# Mutating an antibody Fv against putative phosphatase YieH

The target is putative phosphatase YieH from Flavobacteriaceae, possibly a single domain of it.

Target sequence: MKQYKCVIFDCDGVLVDSEPVSIQVLVDIANEYGANIDLAYGMEHFKGSFFDACKRMISELAQKELPDSLESEYRQRSLKLLKKI

Starting Fv, numbered sequentially along its heavy (H:) and light (L:) chains: VH: DVQLQESGPSLVKPSQTLSLTCSVTGDLKKLPVGSWIRKFPGNRLEYMGYVNYGGNTYYNPSLKSRISITRDTSKNQYYLDLNSVTTEDTATYYCANQLKGYWGQGTLVTVSA VL: DIVLTQSPATLSVTPGNSVSLSCRASQSVEKQLHWYQQKSHESPRLLIKFASKSMSGIPSRFSGSGSGTDFTLSINSVETEDFGMYFCQQVDKQPQTFGGGTKLEIK

The two are predicted to dock like this:
């Protein structure tokens, strides 16, 4: 059996969750770095995108280098919201 | 694949509004931030502000009451308006995206009676 | 505002020699600092982003180092095309600010 989509998942990272709550988490993190965007922007540009693509976009919006830990920060905050539910 | 070019008057009288246009060649979506930066005589550079693709702005507090930066996606342009200019606003004005290293050629604006 | 102090103001060098240009920030900007070259009648050219990351097409004789408050641009074996102004810019905190520049000139 050929490697099932391994190159795509391993090289491209993981997709950003499409739920508005999860998009709002990423928008909030982006704004802490200075991206200066709103949820509507995040829903249009982050929804369904790979995380690495979103990270590049946030860096360009903020005009800053972002830390390697950005994805883990996003996942950690998202998990905290899920625990509240 | 993105190029920037400034246009506008080279001479403005004191108390008038300085209005400049940055024309973008290429896909404006690939320029998520459009900035204005000016260089005074004597080589001092000042960051003036930006407009981003979402339409949000930042203005340097030193200019906040006088500056407006706007964007027209249909024309692939963004704009600088600087009100109530004085001779101290004489500078070369650049439109730029610093992270990608995109700079226009610069346009010298002289403010003189 | 974060003040960037560049030194020396003027640096005279014989081609073939190596030089270092200093940029000091009034407070930490981490690695959020860029270096530019600007020749007469030209736009700034981004050489180094984020303290140490060379832009594509920049000669390898240019390198950047530092973090926090102290930053250095190094030019190994200066060539005649390297003469001009050099600026640092911090992008960590708004408003973004530039240093006063170092003029690199032929000795």
């Amino acid at each position: 059996m050929k490697q099932y989509k391994c190159v795509i998942f391993d090289c491209d990272g993981v997709l950003v969750d499409s739920e508005p709550v999860s998009i709002q988490v990423l928008v909030d993190i982006a704004n802490e770095y200075g991206a200066n965007i709103d949820l509507a922007y995040g829903m249009e540009h982050f929804k369904g995108s790979f995380f690495d693509a979103c990270k590049r976009m946030i860096s360009e919006l903020a005009q800053k280098e972002l830390p390697d830990s950005l994805e883990s920060e996003y996942r950690q905050r998202s998990l905290k919201l899920l625990k509240k539910i | 694949d993105v190029q920037l070019q400034e246009s506008g008057p080279s001479l403005v009288k004191p108390s008038q509004t300085l209005s400049l246009t940055c024309s973008v060649t290429g896909d404006l979506k690939k320029l998520p931030v459009g900035s204005w930066i000016r260089k005074f005589p004597g080589n001092r550079l000042e960051y003036m502000g930006y407009v981003n693709y979402g339409g949000n702005t930042y203005y340097n507090p030193s200019l906040k009451s006088r500056i407006s930066i706007t964007r027209d996606t249909s024309k692939n342009q963004y704009y600088l308006d600087l009100n109530s200019v004085t001779t101290e606003d004489t500078a070369t004005y650049y439109c730029a995206n610093q992270l990608k290293g995109y700079w226009g050629q610069g346009t010298l604006v002289t403010v003189s009676a | 505002d974060i003040v960037l102090t560049q030194s020396p103001a003027t640096l005279s060098v014989t081609p073939g020699n190596s030089v270092s240009l200093s940029c000091r920030a009034s407070q930490s900007v981490e690695k959020q600092l860029h270096w530019y070259q600007q020749k007469s009648h030209e736009s700034p050219r981004l050489l180094i982003k984020f303290a140490s990351k060379s832009m594509s097409g920049i000669p390898s004789r240019f390198s950047g180092s530092g973090s926090g408050t102290d930053f250095t641009l190094s030019i190994n074996s200066v060539e005649t095309e390297d003469f001009g102004m050099y600026f640092c810019q911090q992008v960590d905190k708004q408003p973004q600010t530039f240093g006063g520049g170092t003029k690199l000139e032929i000795k």

All structures and binding effects described here come from prediction, not measurement.

## Step 1: H:P32->L

What happens when H:P32->L replaces a proline in CDR-H1? Predicted affinity increases, and the mutation is kept. The proline rests against E60 and L61 in a target helix (target residues carry no prefix). Leucine holds both, reaches M57 and forms a backbone hydrogen bond to E60. Its longer side chain and backbone NH, which proline lacks, plausibly explain the gain. Elsewhere, H:N52 meets L61 and H:N97 bonds to E60, while H:L99 loses its packing against Q63.

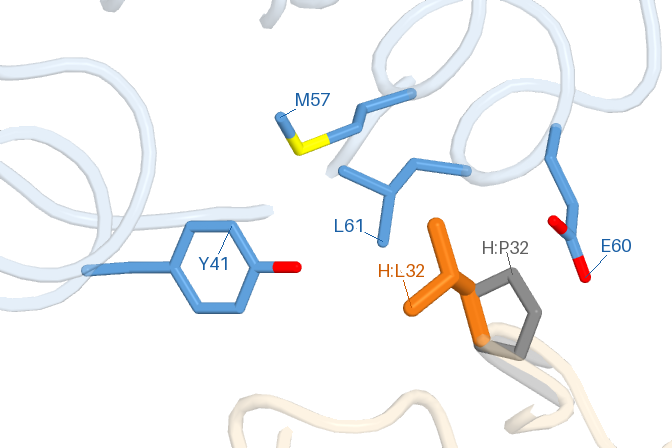
H:P32->L beside Y41, M57, E60 and L61, with the old side chain gray, the new one orange and target residues blue. Here and below, any dashes link polar atoms that lie close in one sampled model; only those that persist from model to model count as bonds in the text.

## Step 2: H:L32->I, H:Y50->R and L:F50->L

How does the design fare with H:L32->I in CDR-H1, H:Y50->R in CDR-H2 and L:F50->L in CDR-L2? The predicted loss is large, and the set is dropped. Beforehand, H:L32 lies along the helix, H:Y50 hydrogen-bonds to N36, and L:F50 covers K64 and E65. Afterward, the model cannot place the antibody reliably, so there are no new contacts to interpret and no single mutation to blame.

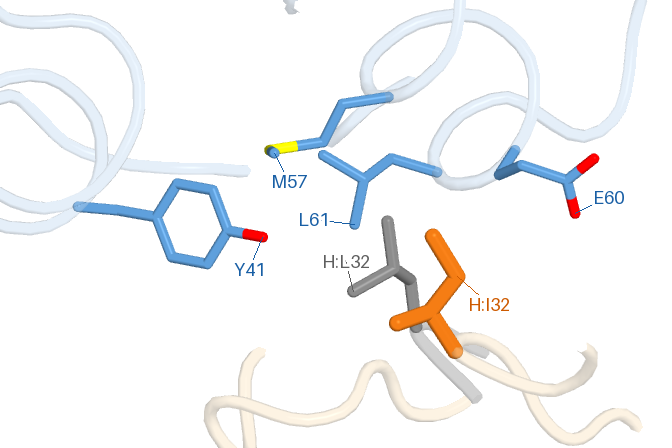
H:L32->I with target Y41, M57, E60 and L61.

## Step 3: H:Y53->F, H:G54->N and L:F50->V

What if H:Y53->F and H:G54->N in CDR-H2 accompany L:F50->V? Predicted affinity is much lower, so none is retained. H:Y53 leans on Y41 and H45, whereas phenylalanine finds no stable partner. H:N54 settles against Y41, which glycine only grazes. L:V50 keeps E65 but loses K64, and H:L99 shifts from E60 toward Q63 and K64. Either lost aromatic contact could contribute.

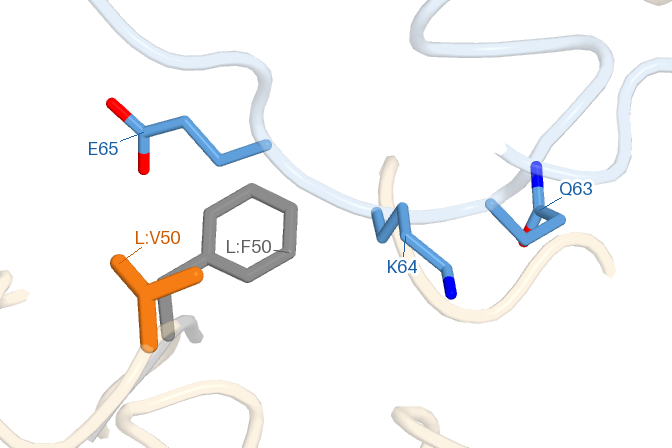
L:F50->V with target Q63, K64 and E65.

## Step 4: H:L99->P

What does H:L99->P do in CDR-H3? It brings a predicted gain and joins H:L32 in the best design so far. Leucine touches E60 and bonds to Q63 through its backbone, while proline nestles against both. Q63 also changes hydrogen-bond partners, leaving H:N97 and the H:Q98 backbone for framework H:Y47 and L:Q96. The rigid ring may favor a loop shape that seats Q63 between the two chains.

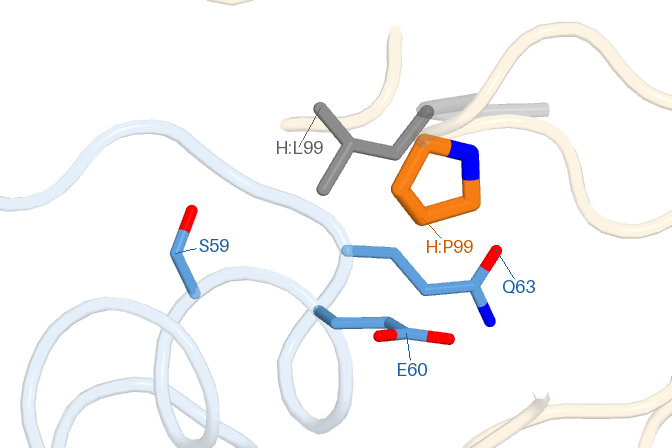
H:L99->P with target S59, E60 and Q63.

## Step 5: H:P99 design with L:F50->L

How does L:F50->L behave on its own? It is computed to be strongly unfavorable, and phenylalanine stays. The ring spans K64 and E65 in a target loop, but leucine, like valine earlier, reaches only E65. A broad, flat face probably suits the long nonpolar stretches of these charged side chains. This mutation could account for much of the loss in step 2.

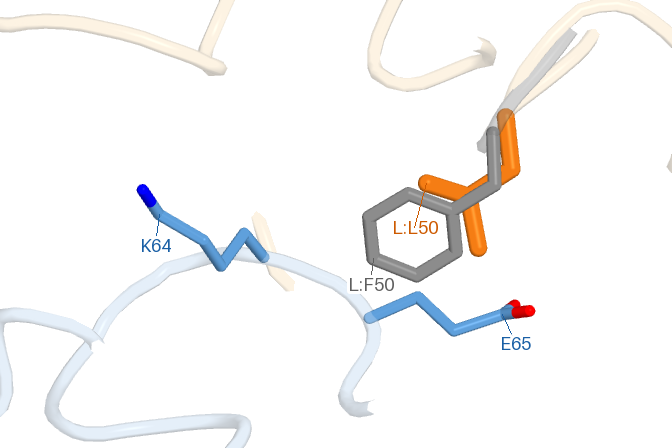
L:F50->L with target K64 and E65.

## Step 6: H:K30->S, H:V33->I and L:V91->Y

What follows from H:K30->S and H:V33->I in CDR-H1, together with L:V91->Y in CDR-L3? By the model, this variant is far less likely to bind, and it is discarded. H:S30 gives up lysine's faint contact with E60, and H:I33 touches L61 and Q63 as valine does. L:Y91 presses on Q63 where valine only brushes it, and the H:Y47 bond to Q63 disappears. Crowding there is a possible cause, though no mutation is isolated.

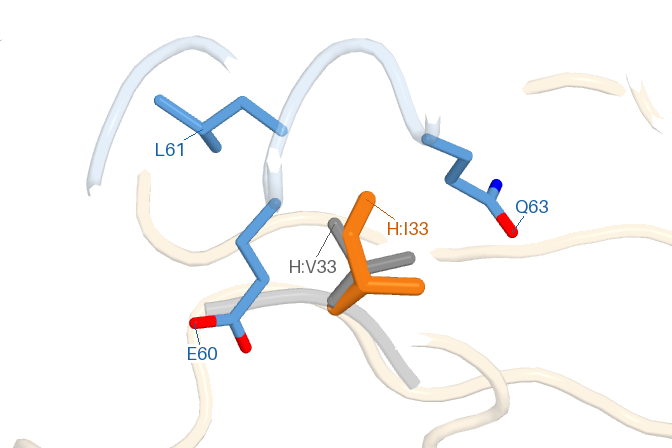
H:V33->I with target E60, L61 and Q63.

## Step 7: H:N52->Y

What is the effect of H:N52->Y in CDR-H2? Predicted affinity decreases sharply, so asparagine remains. It hydrogen-bonds to the backbone of A35 and N36 and touches L61. Tyrosine lies against all these residues and bonds to the backbone of A35 and L61, but no longer N36. Meanwhile, H:Y53 loses Y41 and H45, and H:V33 trades Q63 for E60. The bulky ring seems to gain contact by displacing its neighbors.

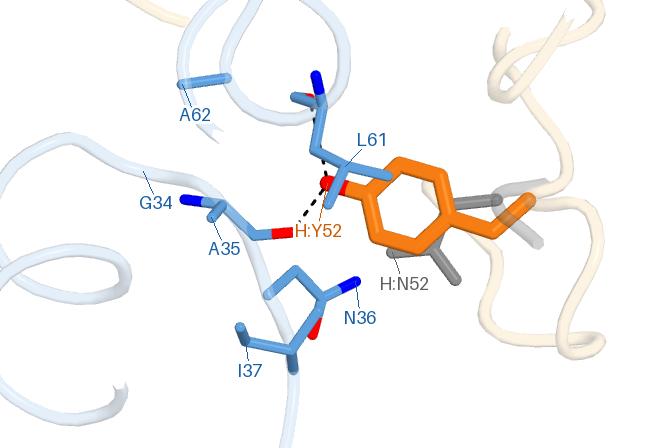
H:N52->Y with target G34, A35, N36, I37, L61 and A62.

## Step 8: H:L31->I, H:Y53->D and H:Q98->T

Where do H:L31->I, H:Y53->D and H:Q98->T, one in each heavy-chain CDR, take the design? Predicted affinity is higher, and all three are carried forward. H:I31 only skims E60, as leucine does. H:D53 gives up tyrosine's contact with H45 but stays against Y41 and hydrogen-bonds to it. H:T98 bonds to Q63, which glutamine hardly reaches. These short polar side chains may be better placed for hydrogen bonding, but the credit belongs to the set.

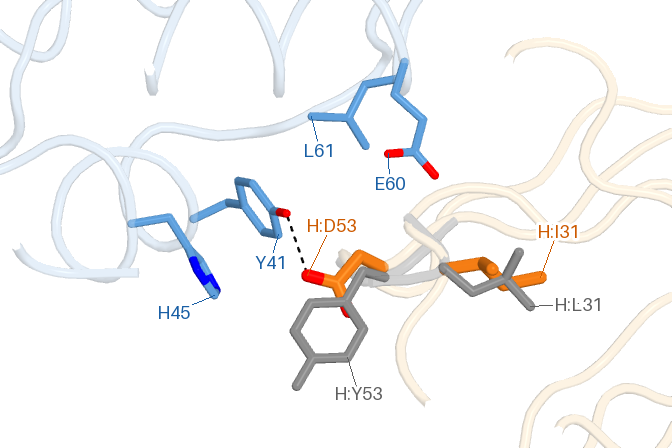
H:Y53->D and H:L31->I with target Y41, H45, E60 and L61.

## Step 9: H:N56->L

Does H:N56->L in CDR-H2 make a difference? Predicted affinity is about the same, and the mutation is not adopted. Asparagine sits against N36 and bonds to its backbone. Leucine cannot make that bond but extends to I37, so added nonpolar contact may offset the lost polar one.

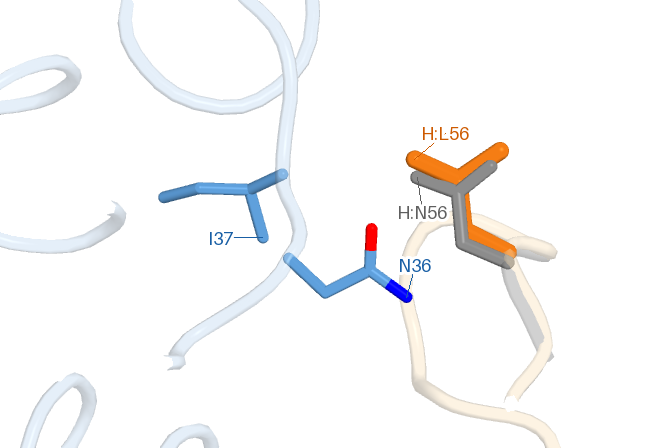
H:N56->L with target N36 and I37.

## Step 10: H:V33->L

What comes of H:V33->L in CDR-H1? The model sees little change in binding, and valine stays. Both side chains rest on L61 and Q63. The extra carbon finds no new partner, which suggests that valine already supplies the useful contact.

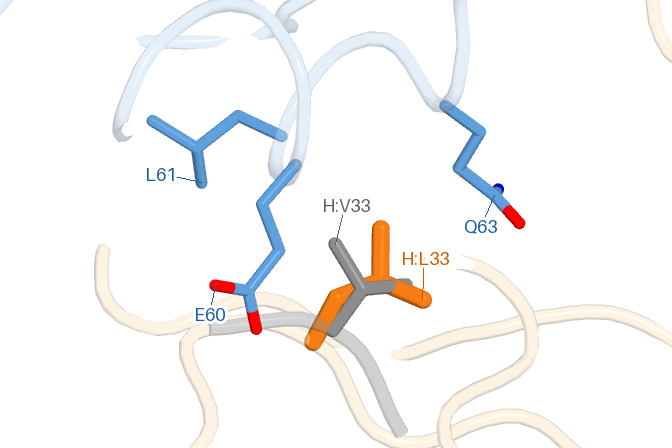
H:V33->L with target E60, L61 and Q63.

## Step 11: L:D92->Y

How does the interface respond to L:D92->Y in CDR-L3? The mutation is computed to be roughly neutral and is left out. Aspartate and tyrosine both bond to K64 through their own backbone, which probably explains why such different side chains are interchangeable.

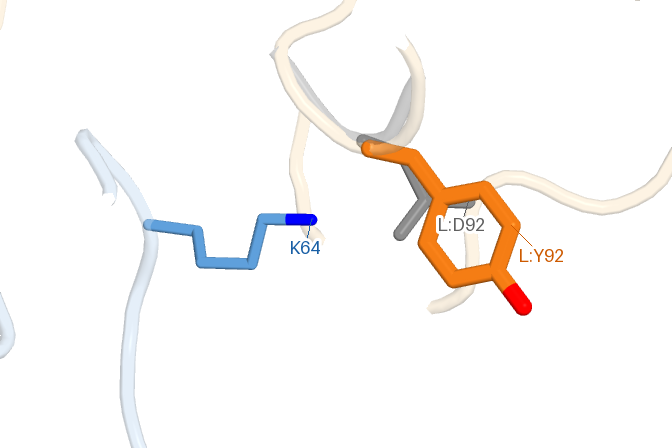
L:D92->Y with target K64.

## Step 12: H:G54->H

What happens when H:G54->H adds a side chain in CDR-H2? Predicted affinity hardly moves, so glycine is retained. Glycine only grazes Y41, while histidine lies against Y41 and D38 and hydrogen-bonds to D38. The contacts do not explain why this brings no gain.

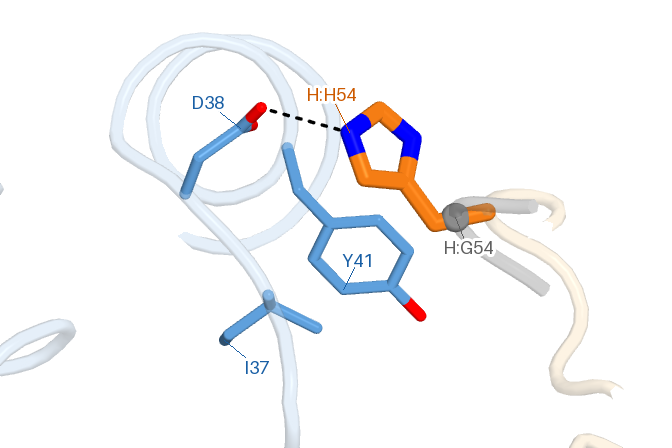
H:G54->H with target I37, D38 and Y41.

## Step 13: H:V33->Y

How does H:V33->Y compare with the valine? It gives a predicted loss and is rejected. Tyrosine leaves L61 for E60 and adds a hydrogen bond to Q63. However, H:T98 loses its own bond to Q63, and H:P99 loses E60. Unlike leucine, the ring appears large enough to compete with CDR-H3 for the same partners.

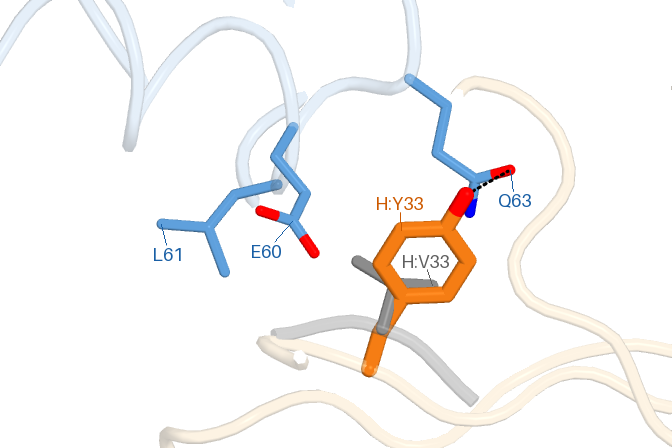
H:V33->Y with target E60, L61 and Q63.

## Step 14: H:Y50->M

What does H:Y50->M do in CDR-H2? Predicted affinity decreases, and tyrosine stays. It hydrogen-bonds to N36, whereas methionine has no hydroxyl to offer and makes only glancing contact with Q63. The missing bond is the likeliest cause, although the ring is lost too.

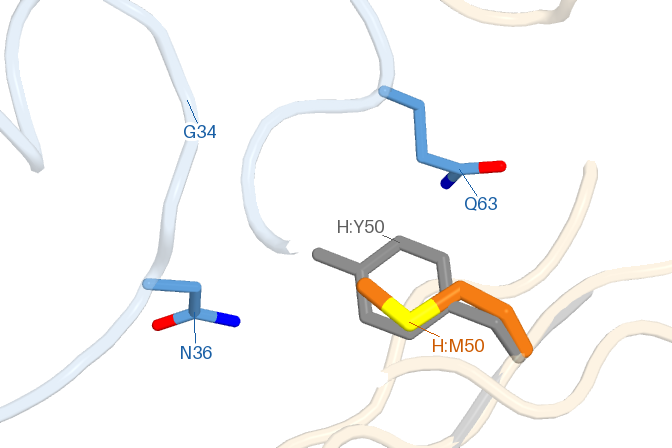
H:Y50->M with target G34, N36 and Q63.

## Step 15: L:V91->A

What results from L:V91->A in CDR-L3? Predicted affinity is essentially unchanged, and the mutation is set aside. Both residues sit at the fringe of Q63 and K64, though with alanine H:V33 slips off Q63. The valine side chain apparently contributes little.

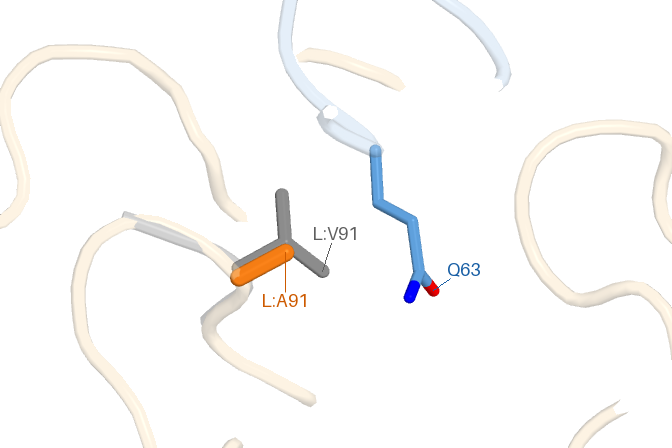
L:V91->A with target Q63.

## Step 16: H:L32->K, H:V33->I and H:N56->H

How do H:L32->K and H:V33->I in CDR-H1 combine with H:N56->H in CDR-H2? Predicted affinity stays level, and the best design so far stands. H:K32 preserves leucine's contacts, probably through its long nonpolar stem, and bonds to Y41. H:I33 keeps Q63 but loses L61. H:H56 retains the bond to the N36 backbone and extends to I37 and D38. The effects may be small or may cancel.

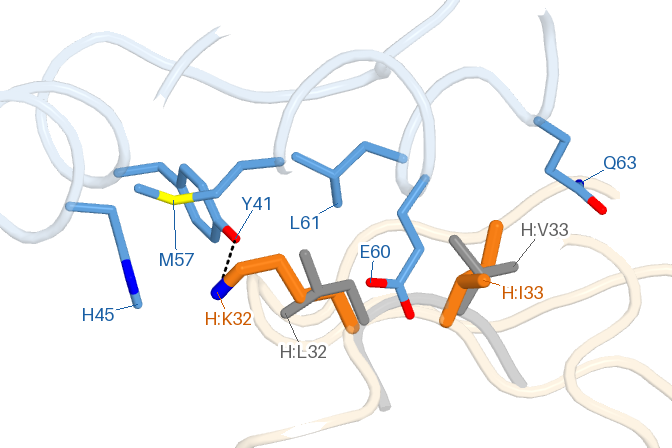
H:L32->K and H:V33->I with target Y41, H45, M57, E60, L61 and Q63.

## Step 17: H:K30->T, H:V33->A and H:Y50->F

What about H:K30->T and H:V33->A in CDR-H1 with H:Y50->F in CDR-H2? The set is computed to be highly unfavorable and is dropped. Neither residue at H:30 has a lasting contact. H:A33 loses L61 and only skims E60 and Q63, while H:F50 cannot bond to N36 and rests on Q63. H:N52 and H:N56 shift their bonds from the N36 backbone to those of L61 and G34, respectively, and H:Y47 releases Q63. A weakened hold on N36 would fit step 14, but the smaller H:A33 may share the blame.

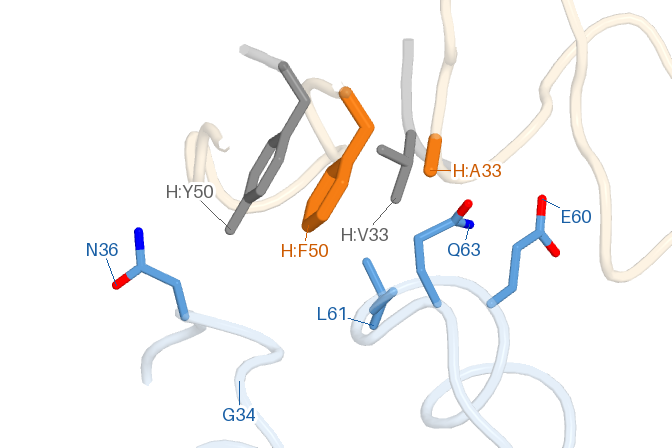
H:V33->A and H:Y50->F with target G34, N36, E60, L61 and Q63.

## What this target wants from a binder

The best design overall comes from step 8. It carries H:L31->I, H:P32->L, H:Y53->D, H:Q98->T and H:L99->P, and has a confidently modelled interface and much higher predicted affinity than the start.

Final sequence: VH: DVQLQESGPSLVKPSQTLSLTCSVTGDLKKILVGSWIRKFPGNRLEYMGYVNDGGNTYYNPSLKSRISITRDTSKNQYYLDLNSVTTEDTATYYCANTPKGYWGQGTLVTVSA VL: DIVLTQSPATLSVTPGNSVSLSCRASQSVEKQLHWYQQKSHESPRLLIKFASKSMSGIPSRFSGSGSGTDFTLSINSVETEDFGMYFCQQVDKQPQTFGGGTKLEIK

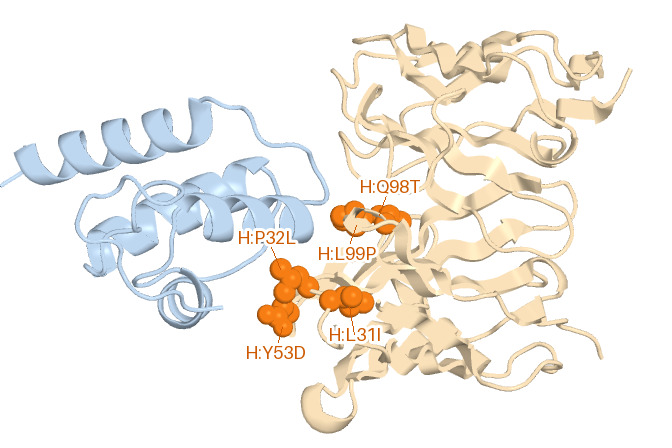
The whole final complex, with the target pale blue, the binder pale orange and side chains that differ from the start as orange spheres.

Along the helix bearing M57, E60 and L61, the predictions favor a long side chain with a free backbone NH at H:32 and a modest aliphatic one at H:33. H:K100, never varied, forms a salt bridge with E60. Around Q63, they favor proline at H:99, with hydrogen bonds from H:Y47, H:T98 and L:Q96.

At the A35 and N36 loop, the model prefers tyrosine at H:50 and compact, polar asparagine at H:52, while H:56 is more tolerant. H:D53 appears to suit Y41, though its support, like that of H:T98, comes only from a combined step. Over K64 and E65, the predictions favor the aromatic L:F50, flanked by L:Q32 and by the salt bridge from L:K53 to E65.

The predictions argue against smaller aliphatic residues at L:50, losing the H:Y50 bond to N36, and tyrosine at H:33, H:52 or possibly L:91. Extra contacts at H:54 bring no computed benefit, and new contacts that displace established ones tend to lower predicted affinity.